# Point mutations in a nanobody against S-adenosylmethionine decarboxylase proenzyme

Target, the Paenibacillus S-adenosylmethionine decarboxylase proenzyme: MQYSTYGRHTVVDVWGVDASFLDNVDFLRLIMVNAAVKSSATVLSVIHKKFEPSGCSILVLLSESHLSIHTYPKEGFAAIDGYTCGKRVDPKIAVDYLVDILQPKKIYTKTLIRGSNEIVVLD

Starting nanobody: EVQLVESGGGLVQPGRSLTLSCAASGSIDELDVMGWYRQAPGKQRELVAAIRYIVTRYADSVKGRFTISRDNAKNSIYLQMNSLRPEDTALYYCARSEGFRSPPDYWGQGTQVTVSS

Backbone model:
């Protein structure tokens, strides 16, 4: 039996990503949905905002919570996070899928355990 | 199951161009990684180029000279090799992987490229 409030929250900063990937909203939507599916999450809705002069934000609503990306193409940077409740879906699987596709030069990752007496940081 | 068949190898002079083709069959989608590897005699097999949807990667030794491309309608990938050098001489393999950091799980039989005067 899982606790009803248990969740894993993985956050990742990626640097050195090709700007053309980070400014391509159709590409990013595709890989975000596929990342969620690869983690065995259930996609409910996808929303995005394309910014001027560049960059975008994509939010994927999951039955298990969410996956998101915010891009800064000129800096070659994206902030990615996945939060899933329960123990069946691991957000790190989705994040790792995205990192493999985006081919960053540097990555910084933290995973948080939420929904207990404290927020526990793994790594 | 995936089958990969390379073609287009041959003997060419230095400075010339050659296009390799790989016809794929079976369960391949556009988010799978397809790649070209090469092995010169006495050397380890090395990655030359890989493609996953719009994302491409190249070995440093071929950047600017080689271009990988994909035609989903023909279920094929290509390697355009320009400005060929004798050190490009090798057996070239088409391969499929689940990710850029995953080892290939399917290989073709290879096509020979020989660059000499």
């Amino acid at each position: 039996m899982q606790y009803s409030t248990y969740g894993r929250h993985t956050v990742v900063d990626v640097w050195g990503v090709d700007a053309s990937f980070l400014d391509n909203v159709d590409f990013l939507r595709l890989i975000m949905v596929n990342a969620a599916v690869k983690s065995s999450a259930t996609v409910l809705s996808v929303i995005h905002k394309k910014f001027e002069p560049s960059g975008c934000s994509i939010l994927v609503l999951l039955s298990e919570s969410h996956l998101s990306i915010h891009t800064y193409p000129k800096e070659g940077f994206a902030a990615i996070d996945g939060y899933t409740c329960g123990k069946r879906v691991d957000p790190k699987i989705a994040v790792d899928y995205l990192v493999d596709i985006l081919q960053p030069k540097k990555i910084y990752t933290k995973t948080l355990i939420r929904g207990s007496n404290e927020i526990v940081v793994l790594d | 199951e995936v089958q990969l068949v390379e073609s287009g190898g041959g003997l060419v002079q230095p400075g010339r161009s050659l296009t390799l083709s790989c016809a794929a069959s079976g369960s391949i989608d556009e988010l799978d990684v397809m790649g070209w590897y090469r092995q010169a005699p006495g050397k380890q097999r090395e990655l030359v180029a890989a493609i996953r949807y719009i994302v491409t990667r190249y070995a440093d030794s071929v950047k600017g000279r080689f271009t990988i491309s994909r035609d989903n309608a023909k279920n094929s990938i290509y390697l355009q090799m320009n400005s060929l050098r004798p050190e490009d001489t090798a057996l070239y393999y088409c391969a499929r992987s689940e990710g850029f950091r995953s080892p290939p799980d399917y290989w073709g039989q290879g096509t020979q490229v020989t660059v000499s005067s």

The site is mostly helical. Target F21, F27 and L30 form a hydrophobic patch covered by Y53, I54 and V55 of the nanobody's CDR2, while L31 of CDR1 rests against target L30 and N34. A more polar stretch, target D100, I101 and Q103, meets R52 and R57 of CDR2 and F100 and R101 of CDR3. Numbering is sequential along each chain and follows no antibody scheme.

All structures are computed, and each effect on binding is judged from a predicted interface rather than measured. Every mutant is built from and compared with the incumbent, the best design so far.

## R101T

R101T comes out ahead in the prediction and becomes the incumbent. The CDR3 arginine hydrogen-bonds to target D100 through the backbone. Threonine keeps that bond and adds one from its side chain, suggesting that a short hydroxyl group is better placed here than a long, charged arm.

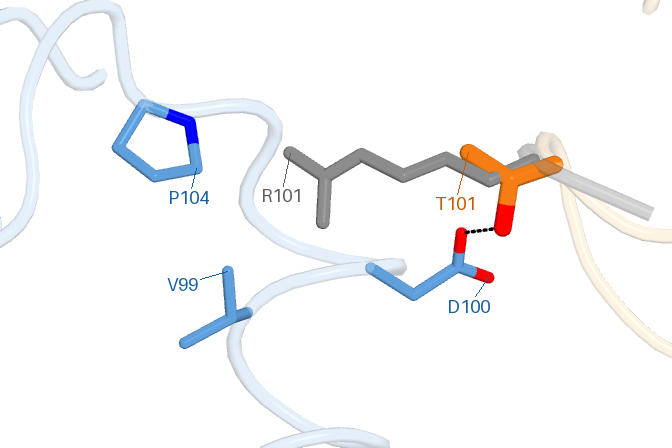
R101T beside target V99, D100 and P104, with the old side chain in gray, the new one in orange and target residues in blue. Dashes in these pictures mark polar contacts in a single prediction; the description keeps to bonds found in a majority of the models.

## D29F

The D29F mutant falls behind in the prediction and is dropped. Neither aspartate nor phenylalanine at this CDR1 position holds a lasting contact with the target. Binder L31 gains a contact with target I31, but the contacts do not explain the setback.

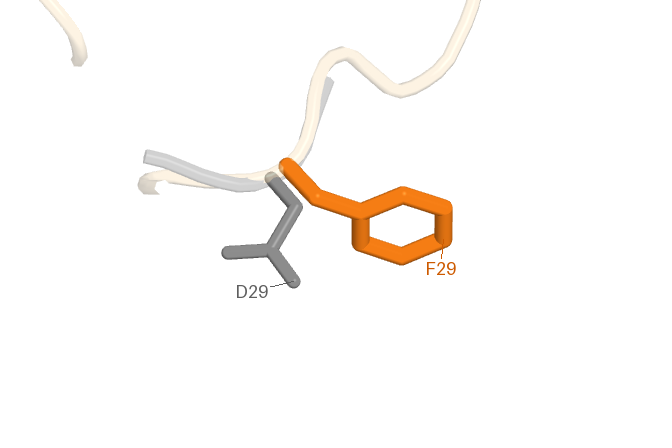
D29F, with no target residue near enough to be drawn.

## R52I

With R52I, the design comes out far behind in the prediction, so arginine stays. In CDR2, R52 forms a salt bridge with target D100 and lies against target I101, whereas the mutant cannot be placed on the target with confidence. Isoleucine is shorter and uncharged, and losing the charge pairing is a likely cause.

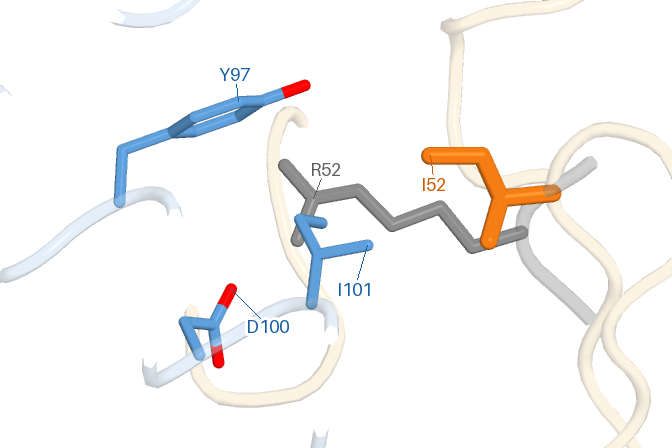
R52I with target Y97, D100 and I101.

## L31F

L31F trails the incumbent in the prediction and is set aside. The CDR1 leucine sits against L30 and N34 on a target helix; with phenylalanine, no reliable binding mode emerges. Both side chains are hydrophobic, so the difficulty may be the size and flatness of the ring.

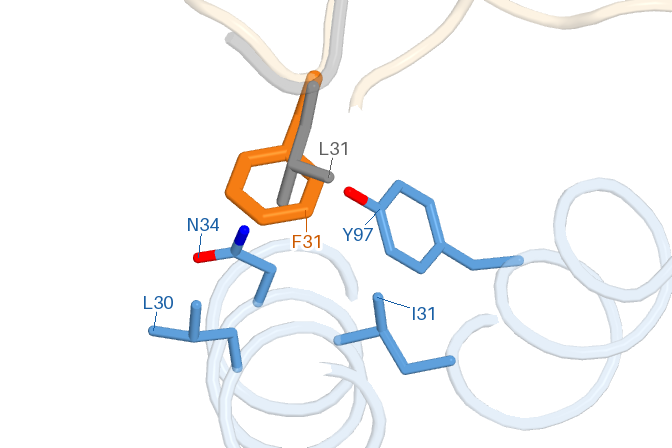
L31F with target L30, I31, N34 and Y97.

## I54D

The prediction puts I54D far behind, and isoleucine is retained. This CDR2 residue contacts the rings of target F21 and F27, while the aspartate mutant has no dependable placement. A carboxylate on that patch would probably shed water without finding a polar partner, besides giving up hydrophobic packing.

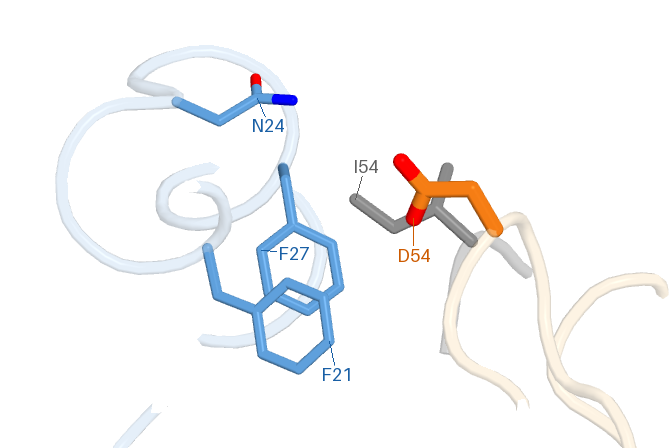
I54D laid onto the incumbent's pose, with target F21, N24 and F27.

## E98D

E98D comes out about level in the prediction, leaving the incumbent in place. In the incumbent, E98 of CDR3 forms a salt bridge with target K38. Aspartate has the same charge but is one methylene shorter, and it keeps no steady contact. That bridge therefore appears to contribute little.

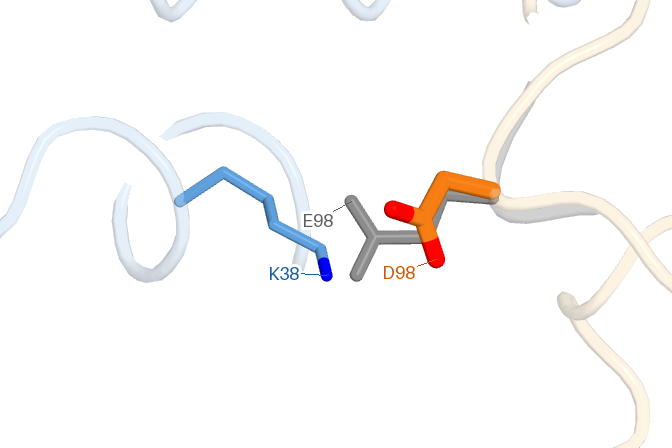
E98D with target K38.

## L31Y

The L31Y mutant lands far behind in the prediction and is discarded. Leucine's packing against target L30 and N34 gives way to an uncertain arrangement of the two chains. Tyrosine adds a hydroxyl to the phenylalanine ring, and both the length and the polarity may be hard to accommodate against the helix.

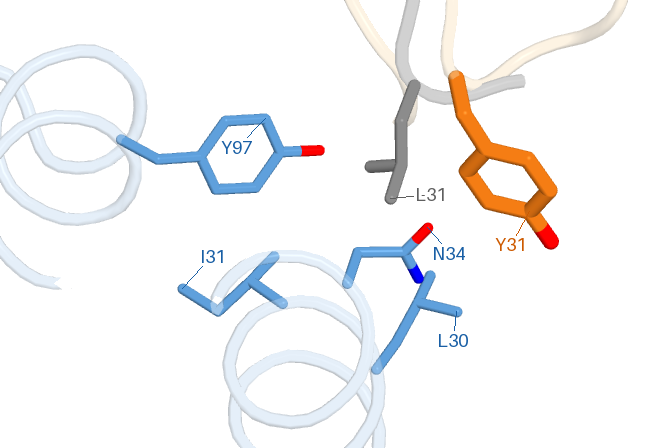
L31Y superposed on the incumbent's pose, with target L30, I31, N34 and Y97.

## L31W

L31W also comes out far behind in the prediction, and leucine remains. Where leucine fits against target L30 and N34, tryptophan yields no trustworthy complex. Its double ring plausibly needs more room than this part of the interface offers.

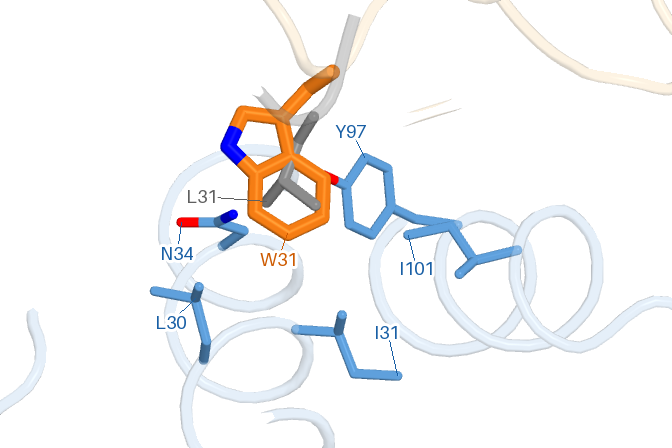
L31W with target L30, I31, N34, Y97 and I101.

## L31I

For L31I, the prediction places the mutant behind the incumbent, which stands. Leucine's fit against target L30 and N34 is again replaced by an unresolved binding mode. Isoleucine matches leucine in size but branches nearer the backbone, so bulk alone cannot account for this position. Taken together, the substitutions suggest a need for leucine's particular shape.

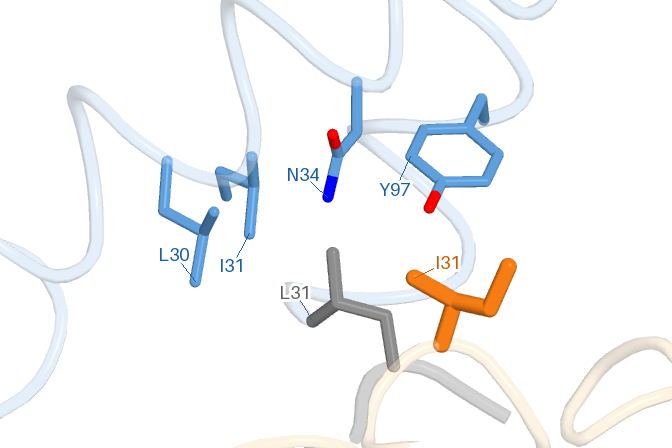
L31I with target L30, I31, N34 and Y97.

## R57K

R57K moves ahead in the prediction and joins R101T in the incumbent. At this CDR2 position, arginine and lysine both hydrogen-bond to target Q103 and lie against it. Lysine keeps the positive charge in a smaller end group that may fit more easily, though the unchanged contacts leave the gain unexplained.

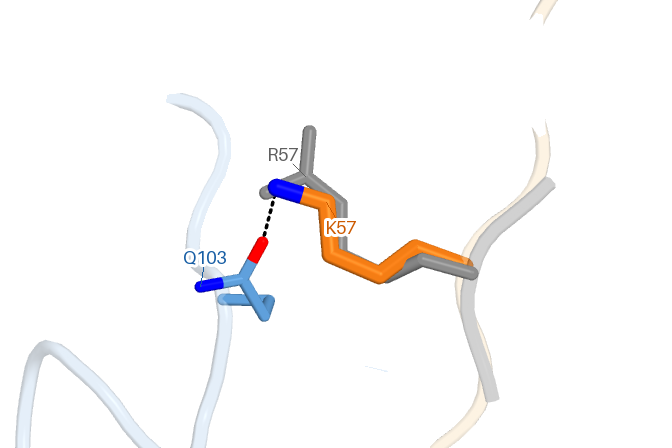
R57K with target Q103.

## F100P

F100P falls far behind in the prediction and is not kept. The CDR3 phenylalanine makes a backbone hydrogen bond to target D100 and rests against target D100, I101 and Q103. The proline mutant finds no convincing position on the target. Proline lacks both the aromatic ring and a backbone NH, and it constrains the loop; any of these could matter.

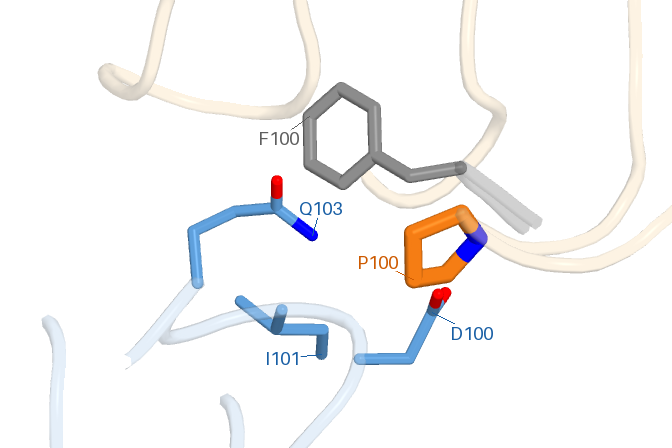
F100P laid onto the incumbent's pose, with target D100, I101 and Q103.

## T56I

The T56I mutant comes out ahead in the prediction, making R101T/R57K/T56I the incumbent. Neither threonine nor isoleucine here touches the target consistently, so direct contacts offer no explanation. The residue lies in CDR2 between the contacting V55 and K57, and an indirect effect on their positioning is possible.

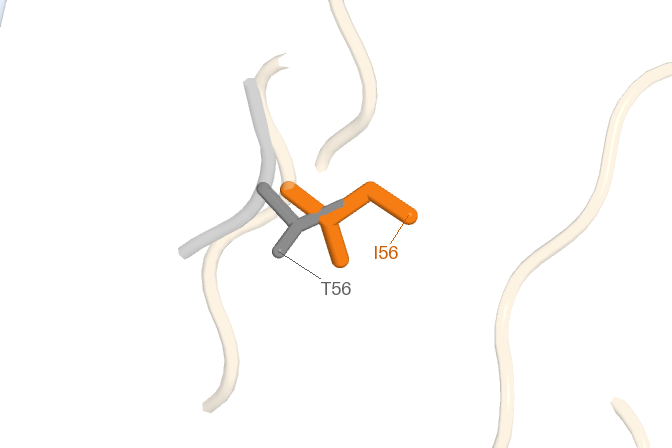
T56I, with no target residue close enough to appear.

## D29F on the R101T/R57K/T56I background

This time D29F comes out ahead in the prediction and is carried forward. The aspartate has no stable target contact, but phenylalanine now leans against target N34, and neighboring binder E30 gains a contact with target L30. The same mutation fell behind before R57K and T56I were present. Those changes may shift the nanobody enough for CDR1 to engage the helix more fully, although neither can be credited alone.

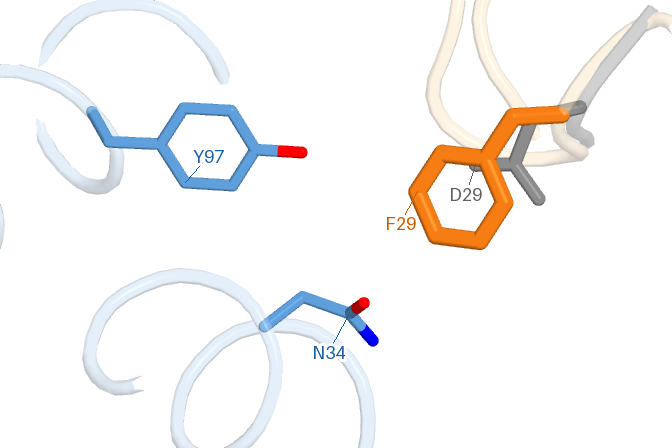
D29F with target N34 and Y97.

## T101S

T101S roughly ties with the incumbent in the prediction, so threonine stays. In this background, binder T101 shows only its backbone hydrogen bond to target D100. Serine keeps it and adds a side-chain bond, to no evident benefit. The earlier gain from R101T may thus owe as much to replacing arginine with something small as to the extra bond.

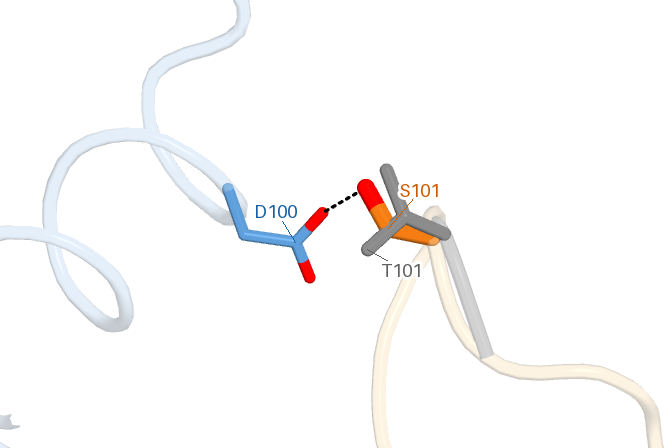
T101S with target D100.

## F100K

The prediction leaves F100K far behind, and the incumbent is unchanged. Binder F100 now packs against target D100 and Q103, keeping its backbone bond to the former, while the lysine mutant has no well-defined placement. A positive charge might seem suited to the nearby aspartate, but a flexible chain apparently cannot replace the ring's broad surface.

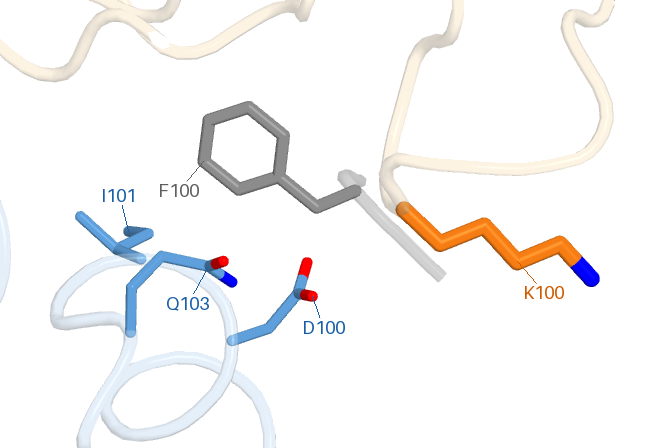
F100K overlaid on the incumbent's pose, with target D100, I101 and Q103.

## F100L

F100L comes out far behind in the prediction, so phenylalanine is retained. Leucine preserves the backbone bond to target D100 and the contact with target Q103. However, it no longer packs against target D100, and binder K57 loses its packing against Q103. Hydrophobicity alone seems insufficient: the ring may both cover this surface and support neighboring contacts.

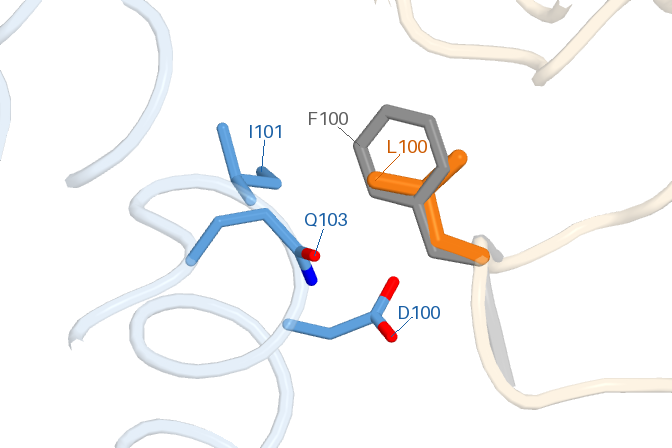
F100L with target D100, I101 and Q103.

## D29F/T56I/R57K/R101T

The best design overall carries D29F/T56I/R57K/R101T. It comes out far ahead of the starting nanobody in the prediction, and its interface is modelled with moderate confidence.

Final nanobody: EVQLVESGGGLVQPGRSLTLSCAASGSIFELDVMGWYRQAPGKQRELVAAIRYIVIKYADSVKGRFTISRDNAKNSIYLQMNSLRPEDTALYYCARSEGFTSPPDYWGQGTQVTVSS

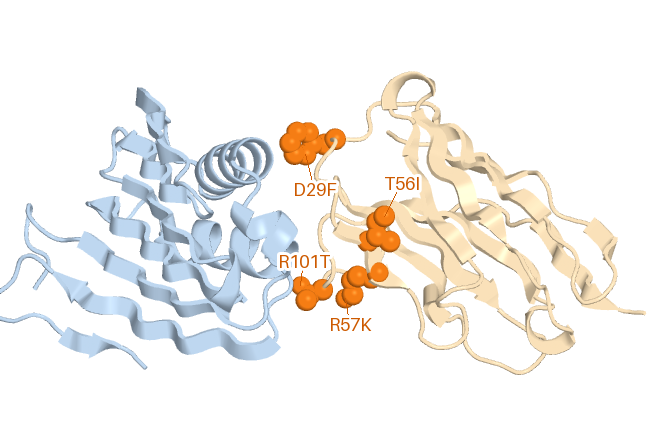
The whole final complex, with the target in pale blue, the binder in pale orange and the side chains of D29F/T56I/R57K/R101T as orange spheres.

## What the predictions favor

The predicted interface rests on contacts present from the start. Binder Y53, I54 and V55 supply hydrophobic cover for target F21, F27 and L30, although only position 54 is probed by mutation. Leucine is the preferred residue at binder position 31, finally nestled among target L30, I31, N34 and Y97. Around target D100, the predictions favor arginine at binder position 52 for a salt bridge and phenylalanine at binder position 100 for packing.

The gains come from around this core. On the binder, the predictions favor a small hydroxyl residue at 101, lysine at 57 facing target Q103, and isoleucine at 56. Phenylalanine at 29, against target N34, helps only in the background carrying those changes. The salt bridge from binder E98 to target K38 appears dispensable.

The binder changes to avoid, according to the predictions, are a negative charge at 54, isoleucine in place of the charged side chain at 52, aromatic rings or isoleucine at 31, and proline, lysine or leucine in place of the ring at 100.